# Mutating a helical minibinder against a DUF1579 protein

The binder covered a surface of strands and connecting loops on a DUF1579 domain-containing protein from Pelagicoccus. Phenylalanines, prolines and a methionine made much of this patch nonpolar, with an aspartate and an arginine at its borders.

Target sequence: MKSKLAQFLAFISLTSSLGLATLQAQMPDVKAPVQAAMQELSIMVGDWEGTSWTMSPDGTRQNAAVRESIQWKLDETVLLIEGRGTDENDQKVHHALATLCFDPLTRNYKFDTHIFQGLNTQASFEVLEANAKFRWGYEIPGGQIRFTITFTENGHRWHEKGEFSPDGERWFPTMEMNQQKA

Starting binder sequence: SISEAIKTVESQIKKTARRLKKVEKKLAESDDGSDDSEDLELLIAFLKAQLSILEELLKTLKEMNNQ

This is the structural model for those sequences.
Amino acid sequence: MKSKLAQFLAFISLTSSLGLATLQAQMPDVKAPVQAAMQELSIMVGDWEGTSWTMSPDGTRQNAAVRESIQWKLDETVLLIEGRGTDENDQKVHHALATLCFDPLTRNYKFDTHIFQGLNTQASFEVLEANAKFRWGYEIPGGQIRFTITFTENGHRWHEKGEFSPDGERWFPTMEMNQQKA
Amino acid sequence: SISEAIKTVESQIKKTARRLKKVEKKLAESDDGSDDSEDLELLIAFLKAQLSILEELLKTLKEMNNQ
């Protein structure tokens, strides 16, 4: 027996194909304020290389040589971010793909991340200081994860520190990255 | 395969649980309120959070394997 919700969704699916296409074609162009919000992140754009350590689930450190490529997409409304890391034996230990954008309806940045192990996270992202300092993070069972990105050396150095907190008050380092503009 | 992923997660659970036991013992031997004891408490919390994630992942993988 199908519920009223299932019948409703089936009807919407048929008409939504045509309605969705029509709605998207009629939407007002609100790119300018989105572009303005995204320009607060423009210092991130480019190619980066450096080193990091990250804490494995068992509490040990994994060192890596890292590279990141960050480029504009969709008329400077989206940043596409790809990061790679290799260990001392040139073996892959990190590979991630992410998008960073701004939602004008909620006035929030959206940060969607995917890692090569097959996991993904929708993270918060906030600007602490335009083109200088950012914070992103997510909740996990048992606490919070946060990352603080700081640019120095006239925008040529990217420092990032990852931390865990079980209570939102005490913070324990779990990652650090230092990158230079390539 | 799913079976290989299950083995990988089980191995990591064992390593993380052994480390947790060692750190809990070290905390019990430390002085209350020292800088070392607070760092150990936070590391314990981190390891416990990681175990919770790994155990949930293992549960899901086993369910997938039974389908």

The 67-residue minibinder rested mainly on its second helix, with a few contacts from the first. Below, residues numbered 54 or lower belong to the binder, and those from M55 upward to the target. Each mutant was compared with the parent sequence, meaning the best design up to that point. All structures and binding changes came from a computer model's assessment of each variant's interface, not from measurement.

## The flanks of the second helix

Introducing L47→H brought a decline in predicted binding. L47 had packed against target D58, whereas histidine only grazed M55. New contacts from R19 to G59 and from L43 to M55 did not compensate, suggesting that the polar ring fitted less well than leucine.

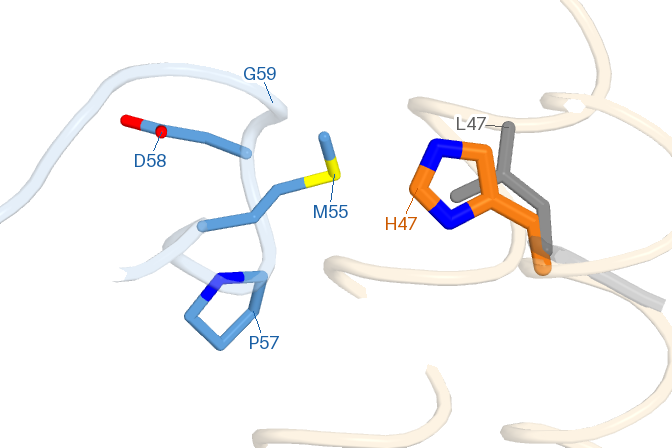
L47→H near target M55, P57, D58 and G59, with the old side chain gray, the new one orange and the target's residues blue. Dashes in these pictures mark polar contacts in a single prediction; the description keeps to bonds found in a majority of the models.

S52→K had a neutral influence on predicted binding. Serine had only brushed target P141, and the longer lysine packed against it, but this extra contact brought no evident benefit.

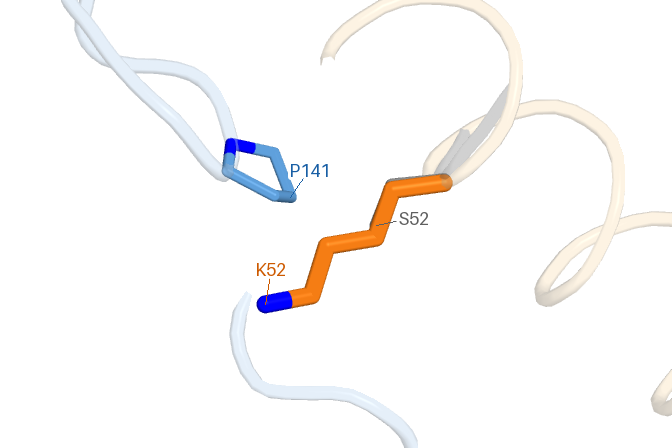
S52→K beside target P141.

The sequence containing A45→R was predicted to bind more loosely. Arginine kept alanine's packing on target F164 and P166 but placed a positive charge near target R170. Repulsion between the two was a likely cause.

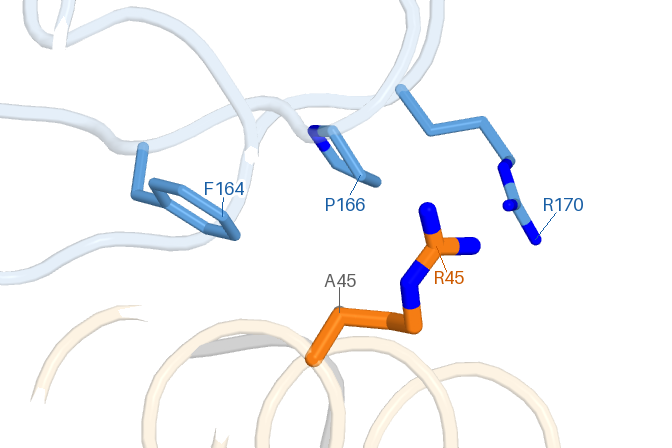
A45→R with target F164, P166 and R170.

With L54→I, the binder's modelled hold on the target was essentially unchanged. Leucine's faint contact with target P57 disappeared, so it had probably contributed little.

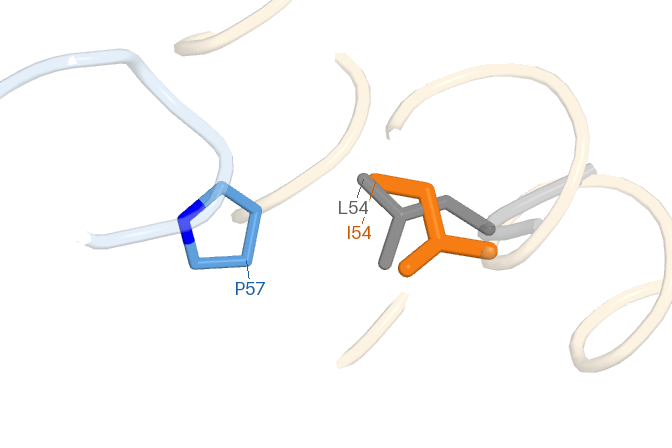
L54→I near target P57.

## Around target F172

With D39→Y in place, the binder was predicted to match the parent sequence. Aspartate had scarcely reached target F172, while tyrosine packed on it, and binder F46 gained contact with the same ring. As at position 52, more contact was not enough to displace the parent.

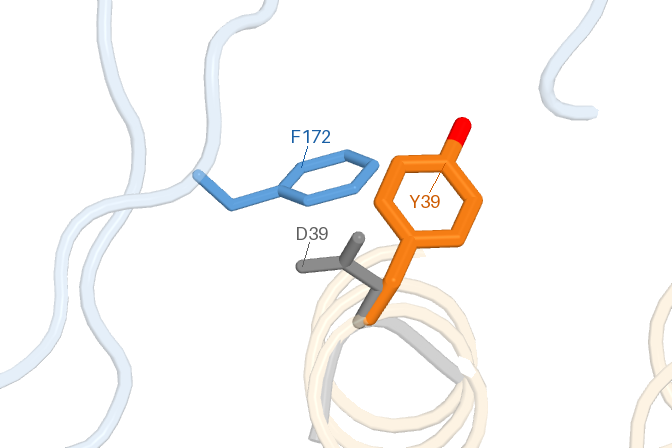
D39→Y beside target F172.

L43→R pushed predicted binding downward. Arginine still packed on target F172, as leucine had, and F46 gained contact with that ring too. The contacts gave no clear explanation, though a charged group may have suited this nonpolar spot poorly.

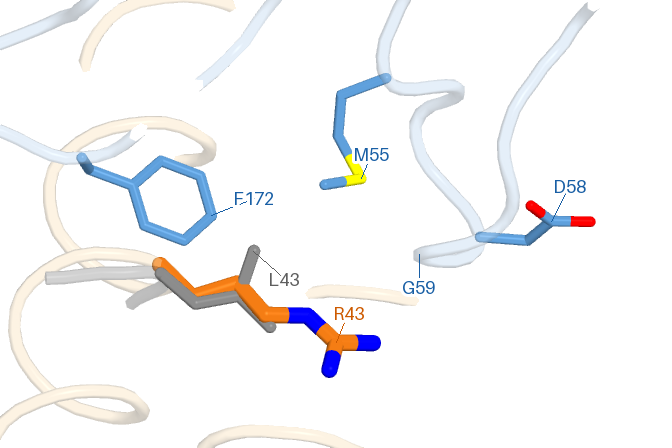
L43→R with target M55, D58, G59 and F172.

Introducing L42→Y produced a large decline in predicted binding. L42 had nestled against target P166, R170 and F172, but the mutant could not be placed reliably on the target, leaving its contacts unknown. Tyrosine may have been too bulky for the space.

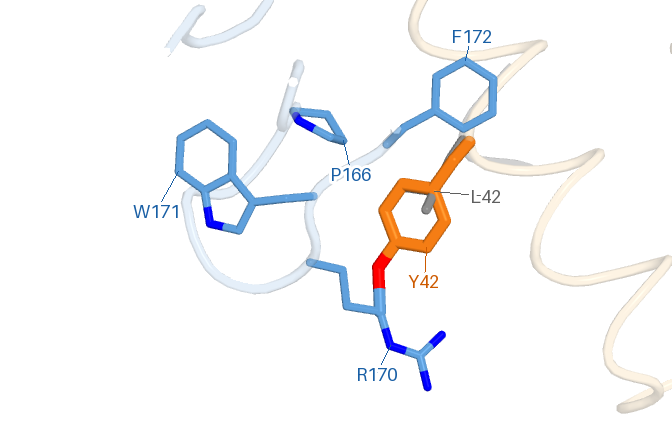
L42→Y with target P166, R170, W171 and F172.

L42→V strongly disfavored binding in the model. Again, no trustworthy arrangement of the complex emerged. Since a larger and a smaller residue both fared badly, the site probably depended on leucine's particular size and shape.

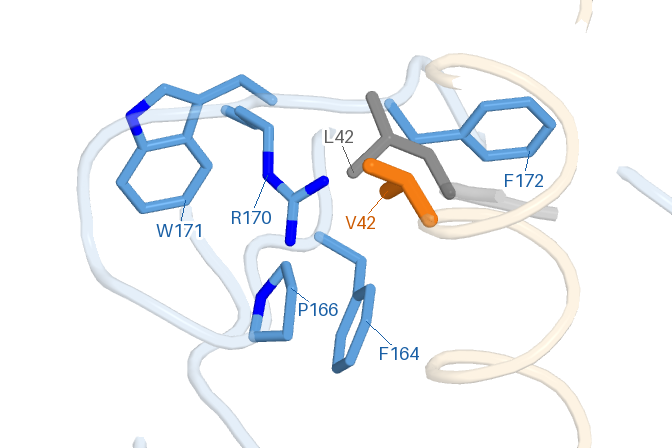
L42→V with target F164, P166, R170, W171 and F172.

## Along the second helix

The sequence containing L54→V was predicted to bind more loosely. Valine lost the faint contact with target P57, while binder T16 gained a hydrogen bond to that proline's backbone. Isoleucine had lost the same contact harmlessly, so the interface did not explain the decline. The smaller valine may have supported the binder's own fold less well.

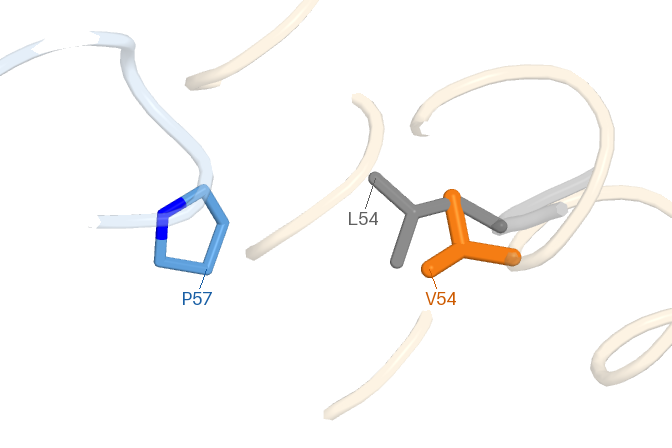
L54→V near target P57.

With L43→V, the computed hold on the target loosened greatly. Valine still touched target F172, and F46 gained contact with it, so no lost contact accounted for the drop. Valine is shorter than leucine and less comfortable in a helix, either of which might have mattered.

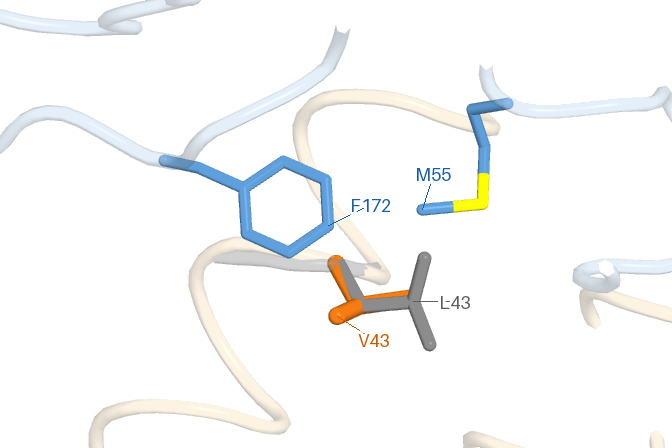
L43→V with target M55 and F172.

With F46→Y in place, the binder was predicted to outbind the parent sequence. Tyrosine preserved phenylalanine's packing on target M55, F164 and T174 and added hydrogen bonds to the backbone of M55 and S56. Its hydroxyl can both donate and accept such bonds, and probably supplied a polar anchor without sacrificing the ring's fit. This mutant became the parent sequence.

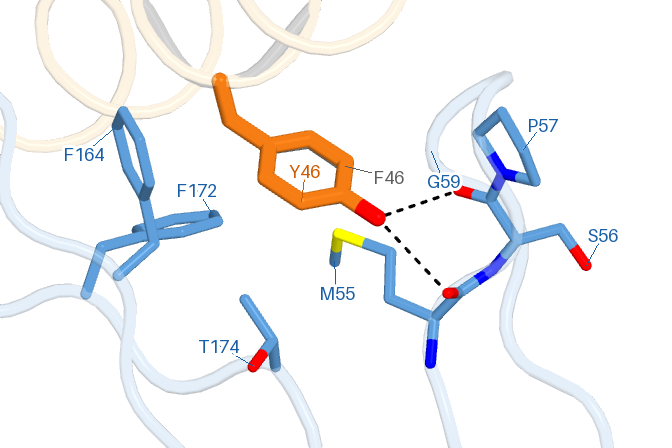
F46→Y with target M55, S56, F164 and T174 among the surrounding residues.

## The D58 loop and neighboring strands

K15→E pushed predicted binding sharply downward. Lysine, on the first helix, had only skimmed target D58, but glutamate put a negative charge close to that aspartate. T16 lost its packing on D58, and Y46 lost its hydrogen bond to S56. Repulsion had plausibly disturbed the neighboring contacts, showing how a marginal position can still matter through its charge.

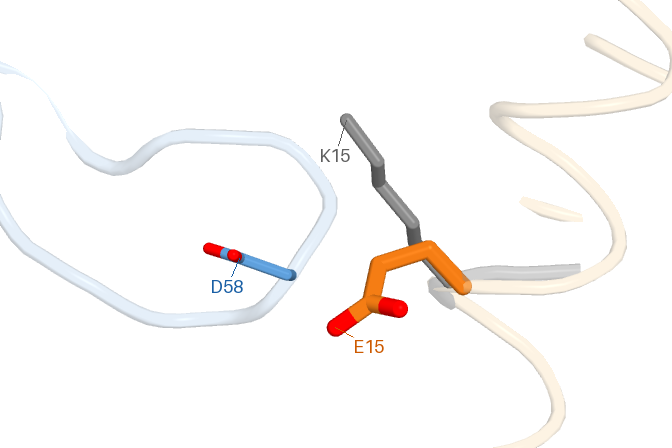
K15→E beside target D58.

Introducing L43→R, now into the parent carrying Y46, gave a large decline in predicted binding. Arginine again kept contact with target F172, but Y46 lost its hydrogen bonds to both M55 and S56, and T16 came away from D58. The penalty may have been steeper this time because the new parent had those bonds to lose.

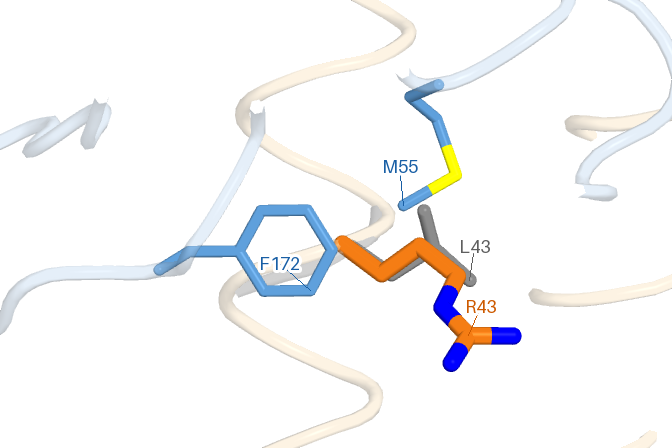
L43→R with target M55 and F172.

R19→K had little influence on predicted binding. Arginine had hydrogen-bonded to the backbone of target D58 and G59, whereas lysine hardly reached D58. Meanwhile Q12 gained a hydrogen bond to D58 and K15 packed against it. These gains, with the positive charge preserved, may have offset the loss, and R19 was retained.

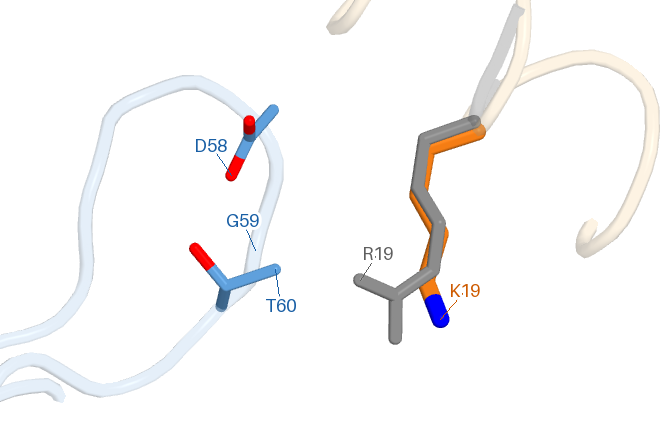
R19→K with target D58, G59 and T60.

The sequence containing L47→F was expected to bind more loosely. Phenylalanine spread leucine's contact with target D58 across P57, D58 and G59. Q12 and K15 also gained contacts with D58, and Y46 with P57, so the contacts alone did not explain the decline. Taken with the histidine mutant, it suggested that a rigid ring suited this loop less well than leucine.

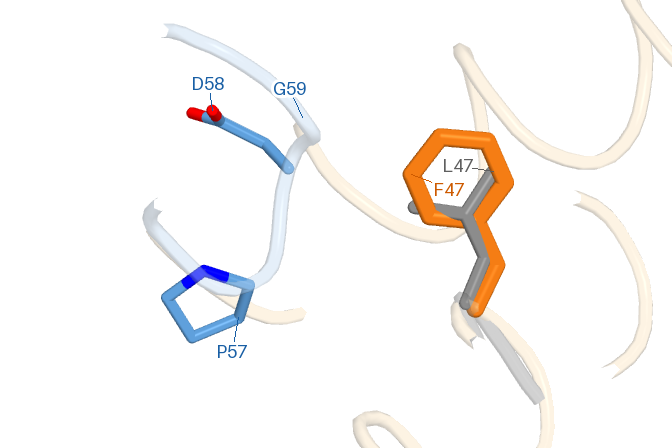
L47→F with target P57, D58 and G59.

With A49→S, the binder's predicted hold on the target tightened. Serine kept alanine's packing on target F164 and added a hydrogen bond to the backbone of P141, while T16 gained one to the backbone of D58. As at position 46, an added hydroxyl seemed to help by finding a backbone partner while leaving the packing intact. This mutant, carrying both Y46 and S49, became the parent sequence.

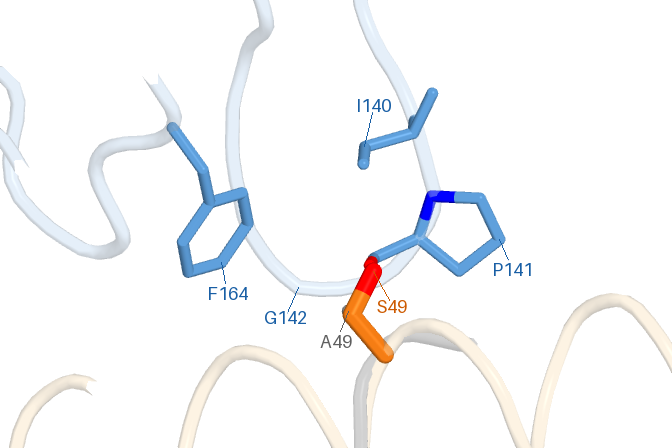
A49→S with target I140, P141, G142 and F164.

## The loop between the binder's helices

With D32→P in place, the binder appeared in the model to match the parent sequence. Neither residue made lasting contact with the target. Proline restricts a loop's flexibility, and binder E38 gained a salt bridge to target R170, but neither effect translated into an advantage, so D32 stayed.

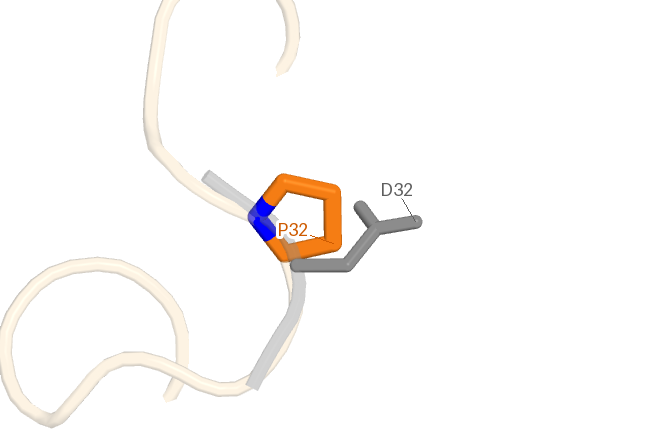
D32→P, with no target residue close enough to be drawn.

## What the target's surface favored

The best design carried F46→Y + A49→S. It was predicted to bind better than the starting binder, with a confidently modelled interface.

Final binder sequence: SISEAIKTVESQIKKTARRLKKVEKKLAESDDGSDDSEDLELLIAYLKSQLSILEELLKTLKEMNNQ

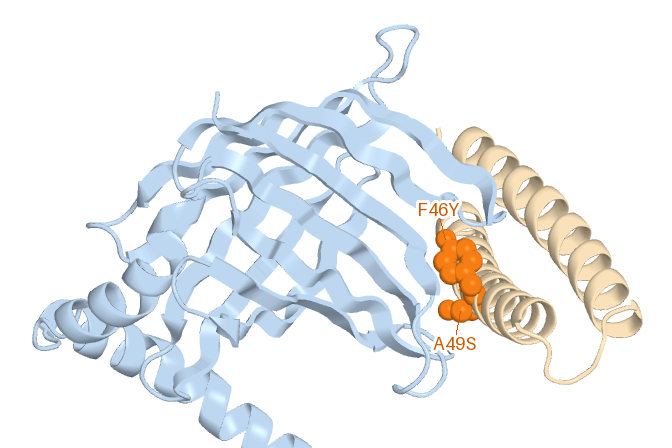
The whole final complex, with the target pale blue, the binder pale orange and the side chains that differ from the start shown as orange spheres.

The predictions favored a closely fitted nonpolar center on the second helix. Leucine was preferred at position 42, against target P166, R170 and F172, at 43, against F172, and at 47, against D58. Alanine suited position 45, beside F164 and P166. Within this packing, the model rewarded hydroxyls that reached the target's backbone: Y46 to M55 and S56, and S49 to P141.

Around the center, binder E41 paired with target R170, Q50 packed on P57, and I53 covered I140 and P141, although none of these was mutated. On the first helix, Q12, K15, T16 and R19 lined the P57–D58 loop, with either arginine or lysine acceptable at 19.

The predictions argued against a negative charge at 15 near target D58, a positive charge at 45 near target R170, arginine at 43, tyrosine at 42, rings at 47, and valine at 42, 43 or 54. Extra contact at 39 or 52 made little difference. What they favored was keeping the existing fit and adding hydrogen bonds where the target's backbone lay within reach.